The target is a Rieske (2Fe-2S) domain protein from Jonesia.

Target sequence: MSLVLDTPLLSETATVCRVSDLEPGWGVAALLDWGSVALFRTVTGEVFAVDHRCACCGASVVARGIVGDRLVAGVRVPTVACPLHKHVFRLDTGECLTGAPAALPTVTVSVDGDDITIHRPSSV

Starting minibinder sequence: GEVRIYYDELGAIFESDDFTVFIDLEPAIYVPPGRPAYDIYIELSSGEQFQDDLLSEEELYRLADRVEAIVRSGDPEARLLELMAERLMEKLQ

All structures and binding effects described here are computed predictions, not measurements.

## Round 1

The binder receives p.Ala28Ile/p.Glu43Leu. Its loop residue Ala28 rests against target Ala29 and Leu31, while Glu43, on strand 4, grazes target Cys57 and His85. Computed binding goes down, and the starting design remains the template. Ile28 trades target Leu31 for Ala30, Leu43 only brushes target His85, and binder Phe22 loses target Leu84. The branched isoleucine may fit poorly, though either substitution could be responsible.

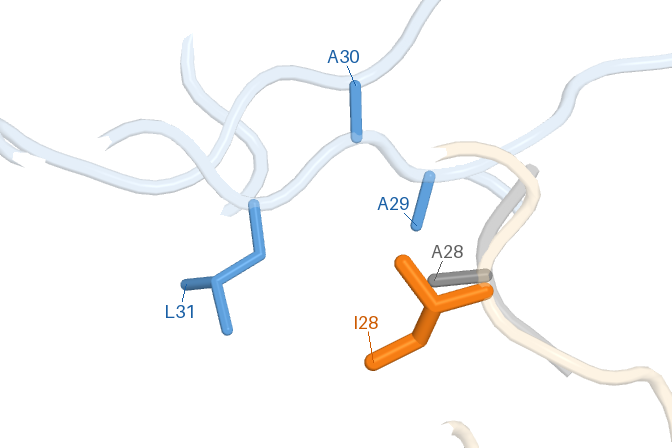
Close-up of p.Ala28Ile with target Ala29, Ala30 and Leu31, showing the old side chain in gray, the new in orange and target residues in blue. In every panel, a dashed line is a polar contact in that particular model; a bond that most other predictions lack is treated as absent in the text.

## Round 2

The substitution p.Leu54His alters a binder loop residue with no lasting target contact. Computed binding is essentially unchanged, so the template stays. Histidine makes no regular contact either, which probably explains the indifference.

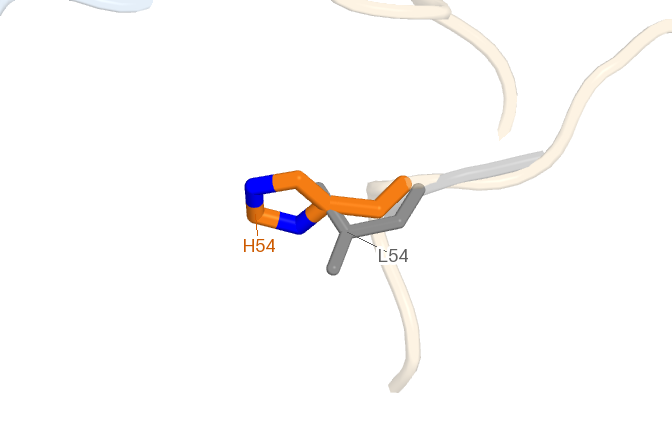
Close-up of p.Leu54His, with no target residue near enough to draw.

## Round 3

In p.Arg35Tyr/p.Tyr41Ala, binder Arg35 is a loop residue without a stable contact, and Tyr41, on strand 4, lies against target Ala59 and Leu84. Computed binding goes down sharply, and the pair is dropped. The complex cannot be modelled reliably. Removing a ring from a hydrophobic patch is a plausible cause, but Tyr35 may contribute.

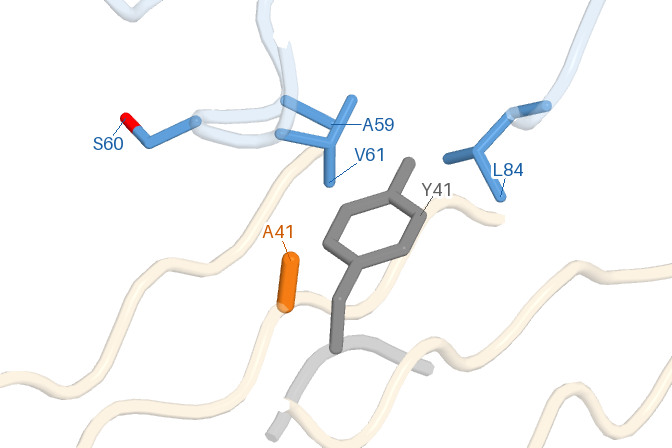
Close-up of p.Tyr41Ala with target Ala59, Ser60, Val61 and Leu84.

## Round 4

Next, p.Glu9Arg reverses the charge of a binder loop residue that skims target Trp26. Computed binding holds steady, and Glu9 is retained. Arg9 forms a salt bridge with target Glu23, perhaps too exposed to water to add much.

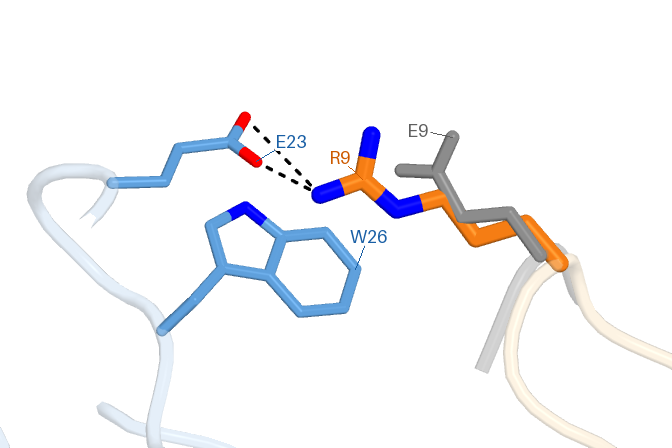
Close-up of p.Glu9Arg with target Glu23 and Trp26.

## Round 5

This round tests p.Phe22Tyr/p.Gln51Thr. Binder Phe22, on strand 3, nestles against target Val61, Arg64 and Leu84; Gln51, on strand 5, contacts target Ser60 and hydrogen-bonds to its backbone. Computed binding goes down, leaving the template as it is. No dependable binding geometry emerges. A hydroxyl may be unwelcome in the largely nonpolar site, or threonine may be too short to reach the backbone.

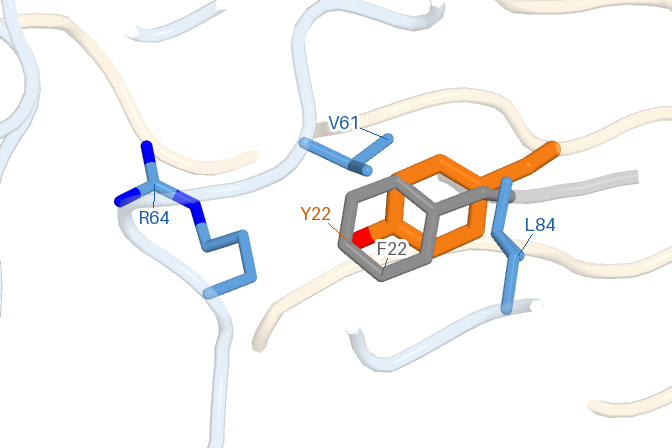
Close-up of p.Phe22Tyr with target Val61, Arg64 and Leu84.

## Round 6

With p.Pro27Leu, the binder exchanges a loop proline that has no consistent target contact. Computed binding goes down, so proline stays. The binder's placement becomes uncertain, and the contacts offer no explanation.

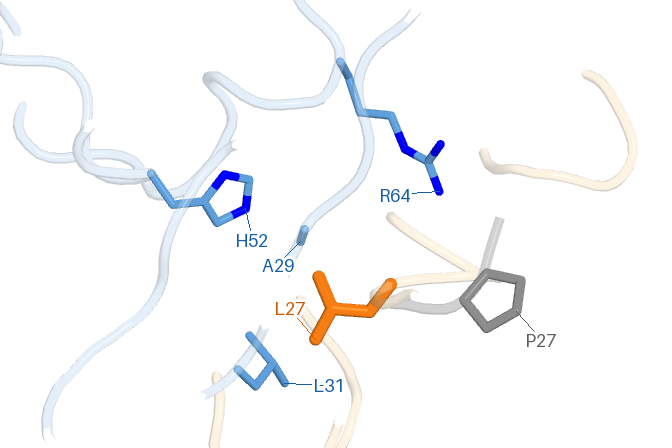
Close-up of p.Pro27Leu with target Ala29, Leu31, His52 and Arg64.

## Round 7

The pair p.Leu10Pro/p.Ile13Val changes binder Leu10, a loop residue leaning on target Trp26, and Ile13, which meets target Pro83 from strand 2. Computed binding hardly moves, and neither is adopted. Pro10 contacts target Arg64 instead, while the shorter Val13 has no regular partner. The original contacts may be minor, or gain and loss may cancel.

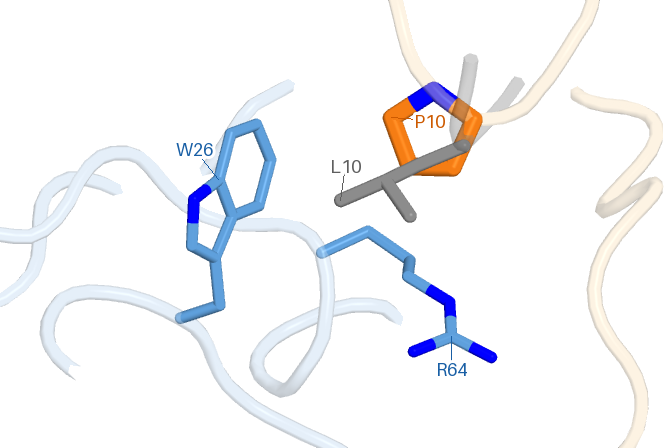
Close-up of p.Leu10Pro with target Trp26 and Arg64.

## Round 8

Here the substitutions are p.Tyr30Phe/p.Asp39Ser. Binder Tyr30, in a loop, covers target Ala14, Val16, Ala30 and Leu32 and shares a backbone hydrogen bond with target Leu31. Binder Asp39, on strand 4, grazes target Ser60. Computed binding goes up, making this the template.

Phe30 now contacts just target Leu31, and Ser39 still grazes target Ser60. The loop appears to slide: binder Ile29 takes over the backbone bond, and binder Val31 moves from target Leu31 to Val16. Either this rearrangement or the removal of a charge at the interface edge could account for the gain.

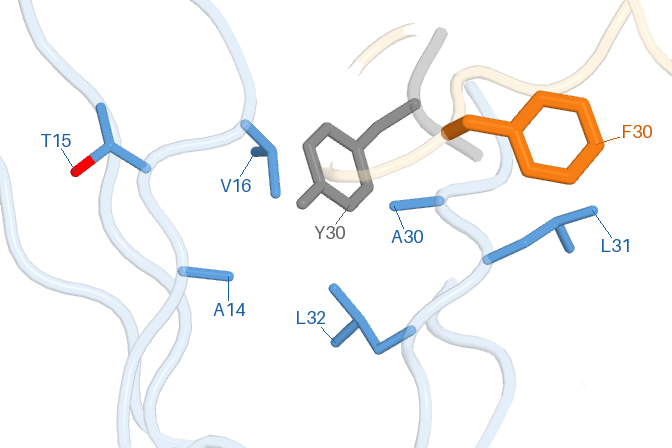
Close-up of p.Tyr30Phe with target Ala14, Thr15, Val16, Ala30, Leu31 and Leu32.

## Round 9

On binder strand 3, p.Asp24Ser replaces an aspartate that lies against target Arg64 and forms a salt bridge with it. Computed binding goes down, and Asp24 is kept. The neutral, shorter serine only brushes the arginine, suggesting that this charge pair matters.

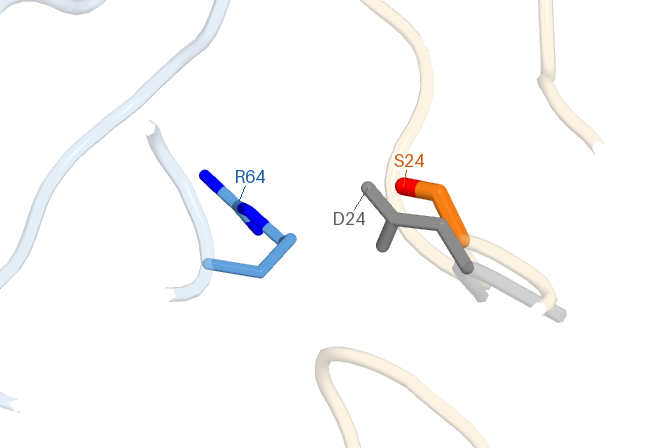
Close-up of p.Asp24Ser with target Arg64.

## Round 10

The substitution p.Ala37Gly removes a methyl group from a binder loop, where it lightly contacts target Leu31. Computed binding goes up, and Gly37 joins the template. Glycine has no lasting contact itself, but binder Phe30 settles onto target Val16 and Ala30 and recovers the backbone bond to target Leu31 from binder Ile29. Phe30's side chain leaves that leucine, and binder Val31 leaves target Val16. Extra room or flexibility may let the loop seat better.

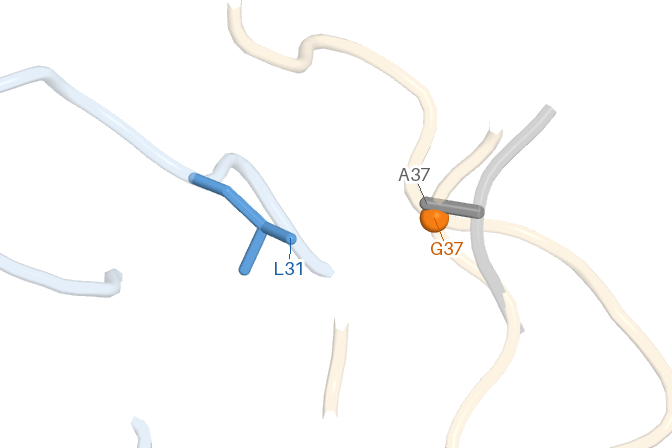
Close-up of p.Ala37Gly with target Leu31.

## Round 11

In p.Phe30Asp, a charge replaces the binder ring spanning target Ala14, Val16, Ala30 and Leu32, at the residue whose backbone bonds to target Leu31. Computed binding stays about level, and the template keeps Phe30. Asp30 merely skims target Leu31. Binder Ile29 assumes the backbone bond and reaches target Val16, as does binder Val31, which leaves target Leu31. These hydrophobic neighbours seem to compensate for the missing ring.

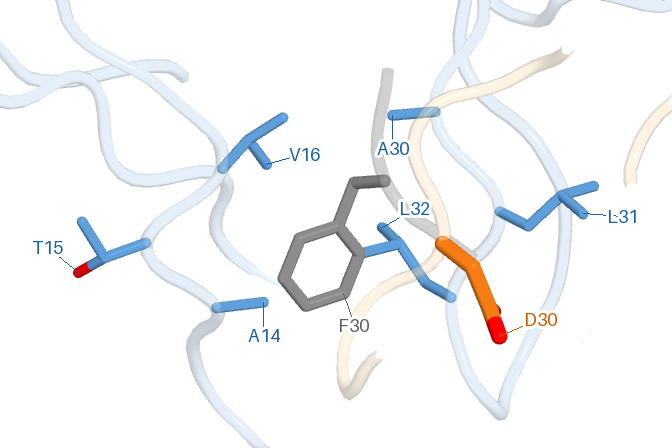
Close-up of p.Phe30Asp with target Ala14, Thr15, Val16, Ala30, Leu31 and Leu32.

## Round 12

The binder now receives p.Glu43His/p.Gln51Ser. Its Glu43 grazes target His85, and its Gln51 holds target Ser60 through contact and a backbone hydrogen bond. Computed binding goes down steeply; both are discarded. Neither new residue engages the target consistently, and binder Gln49 loses its bond to the backbone of target Cys57. Serine is probably too short to anchor this edge, although His43 may share the blame.

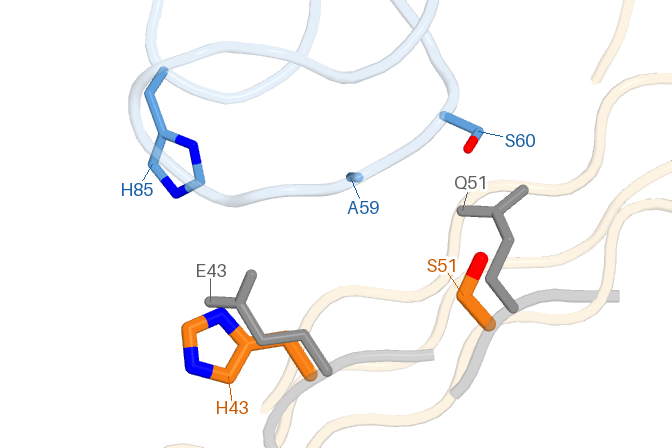
Close-up of p.Glu43His/p.Gln51Ser with target Ala59, Ser60 and His85.

## Round 13

With p.Ala28Gly/p.Gln51Lys, the binder alters Ala28, which sits against target Ala29 and Leu31, and Gln51, the partner of target Ser60. Computed binding goes down by a wide margin, so the template stands.

Gly28 only skims target Ala29 and Arg64, while Lys51 contacts target Gly58 without the hydrogen bond. Binder Phe22 loses target Arg64, binder Leu10 moves there from target Trp26, and binder Glu26 swaps its salt bridge with that arginine for a backbone bond. Binder Arg35 gains target Leu31. Losing the methyl, the amide or both may unsettle the whole interface.

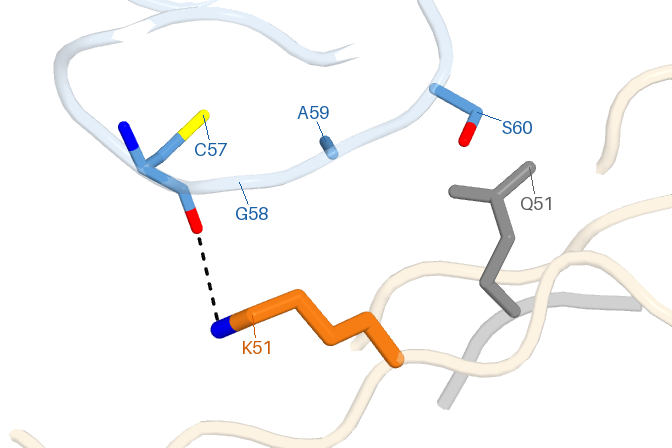
Close-up of p.Gln51Lys with target Cys57, Gly58, Ala59 and Ser60.

## Round 14

The pair p.Gly11Phe/p.Tyr41Phe involves binder Gly11, on strand 2 without a regular contact, and Tyr41, against target Ala59 and Leu84. Computed binding goes up, and both enter the template. Phe41 preserves the tyrosine's contacts, while Phe11 lies against target Arg64, which loses its salt bridge to binder Glu26. Aromatic rings pair well with arginine, and phenylalanine suits the nonpolar patch, so either may help.

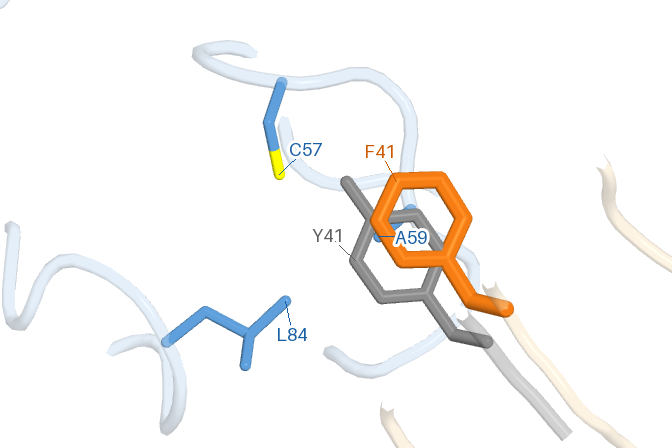
Close-up of p.Tyr41Phe with target Cys57, Ala59 and Leu84.

## Round 15

Positive charges enter a binder loop through p.Glu26Lys/p.Pro27Arg. Glu26 rests against target Arg64, which Pro27 grazes. Computed binding is little changed, and the pair is not retained. Lys26 only brushes the arginine, and Arg27 has no stable partner. With its salt bridge already gone, Glu26 probably contributes little. Proline is evidently replaceable in this setting, despite round 6.

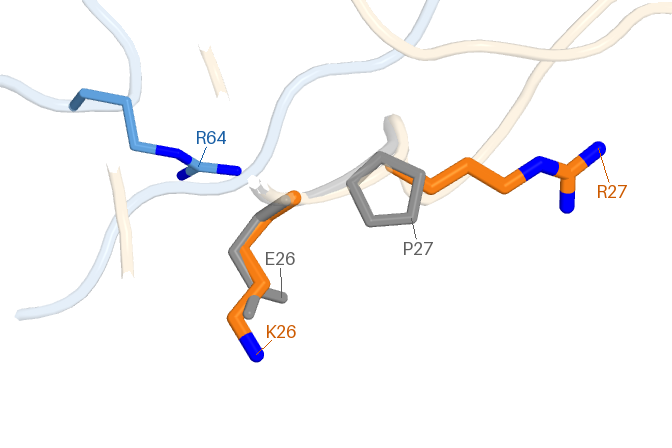
Close-up of p.Glu26Lys/p.Pro27Arg with target Arg64.

## Round 16

The substitutions p.Asp53Thr/p.Leu54His fall in a binder loop, where Asp53 skims target Leu31 and Ser60, and Leu54 skims target Leu31. Computed binding goes up, and this becomes the template. Thr53 keeps the light contacts, His54 sits firmly against target Leu31, and binder Gln51 adds a bond to the backbone of target Gly58. Binder Glu26 leaves target Arg64. Since His54 alone is neutral in round 2, the gain may depend on Thr53 or on the intervening substitutions.

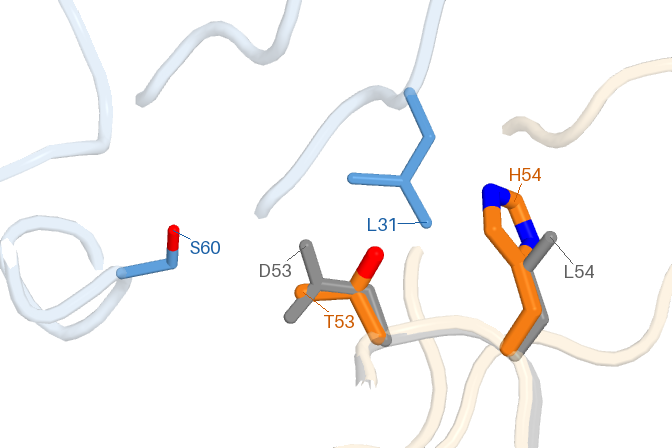
Close-up of p.Asp53Thr/p.Leu54His with target Leu31 and Ser60.

## The resulting design

The round 16 design is the best overall, with a confidently modelled interface and computed binding far above the start. It carries p.Gly11Phe/p.Tyr30Phe/p.Ala37Gly/p.Asp39Ser/p.Tyr41Phe/p.Asp53Thr/p.Leu54His.

Final sequence: GEVRIYYDELFAIFESDDFTVFIDLEPAIFVPPGRPGYSIFIELSSGEQFQDTHLSEEELYRLADRVEAIVRSGDPEARLLELMAERLMEKLQ

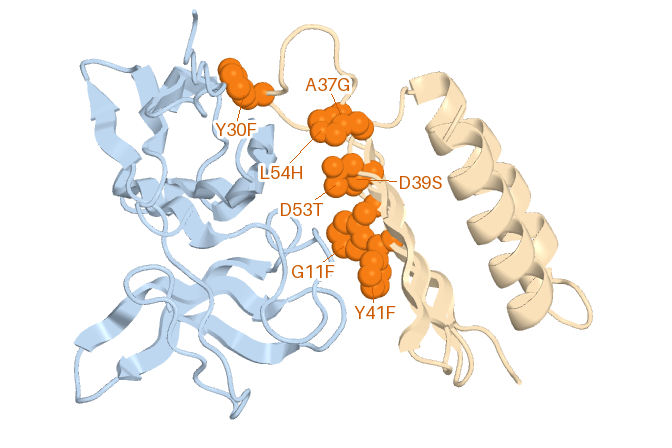
The whole final complex, with the target pale blue, the binder pale orange and side chains that differ from the start as orange spheres.

The predictions favor a mostly hydrophobic binder loop at positions 28 to 32, with backbone bonds from Ile29 and Phe30 to target Ala29 and Leu31. Glycine helps at nearby binder position 37, while the ring at 30 appears replaceable.

At target Arg64, they favor an acidic side chain at binder position 24, accompanied in the best design by Phe11. Binder rings at 22 and 41 cover target Val61, Ala59 and Leu84. Binder glutamines at 49 and 51 supply long, neutral hydrogen-bonding side chains for the backbone of target Cys57, Gly58 and Ser60.

The clearest substitutions to avoid in the binder are p.Asp24Ser and p.Pro27Leu, each lowering computed binding on its own. Replacing Gln51, resizing Ala28, changing Glu43, adding a hydroxyl at 22 and removing the ring at 41 also look unfavorable, though each is tested only alongside another substitution.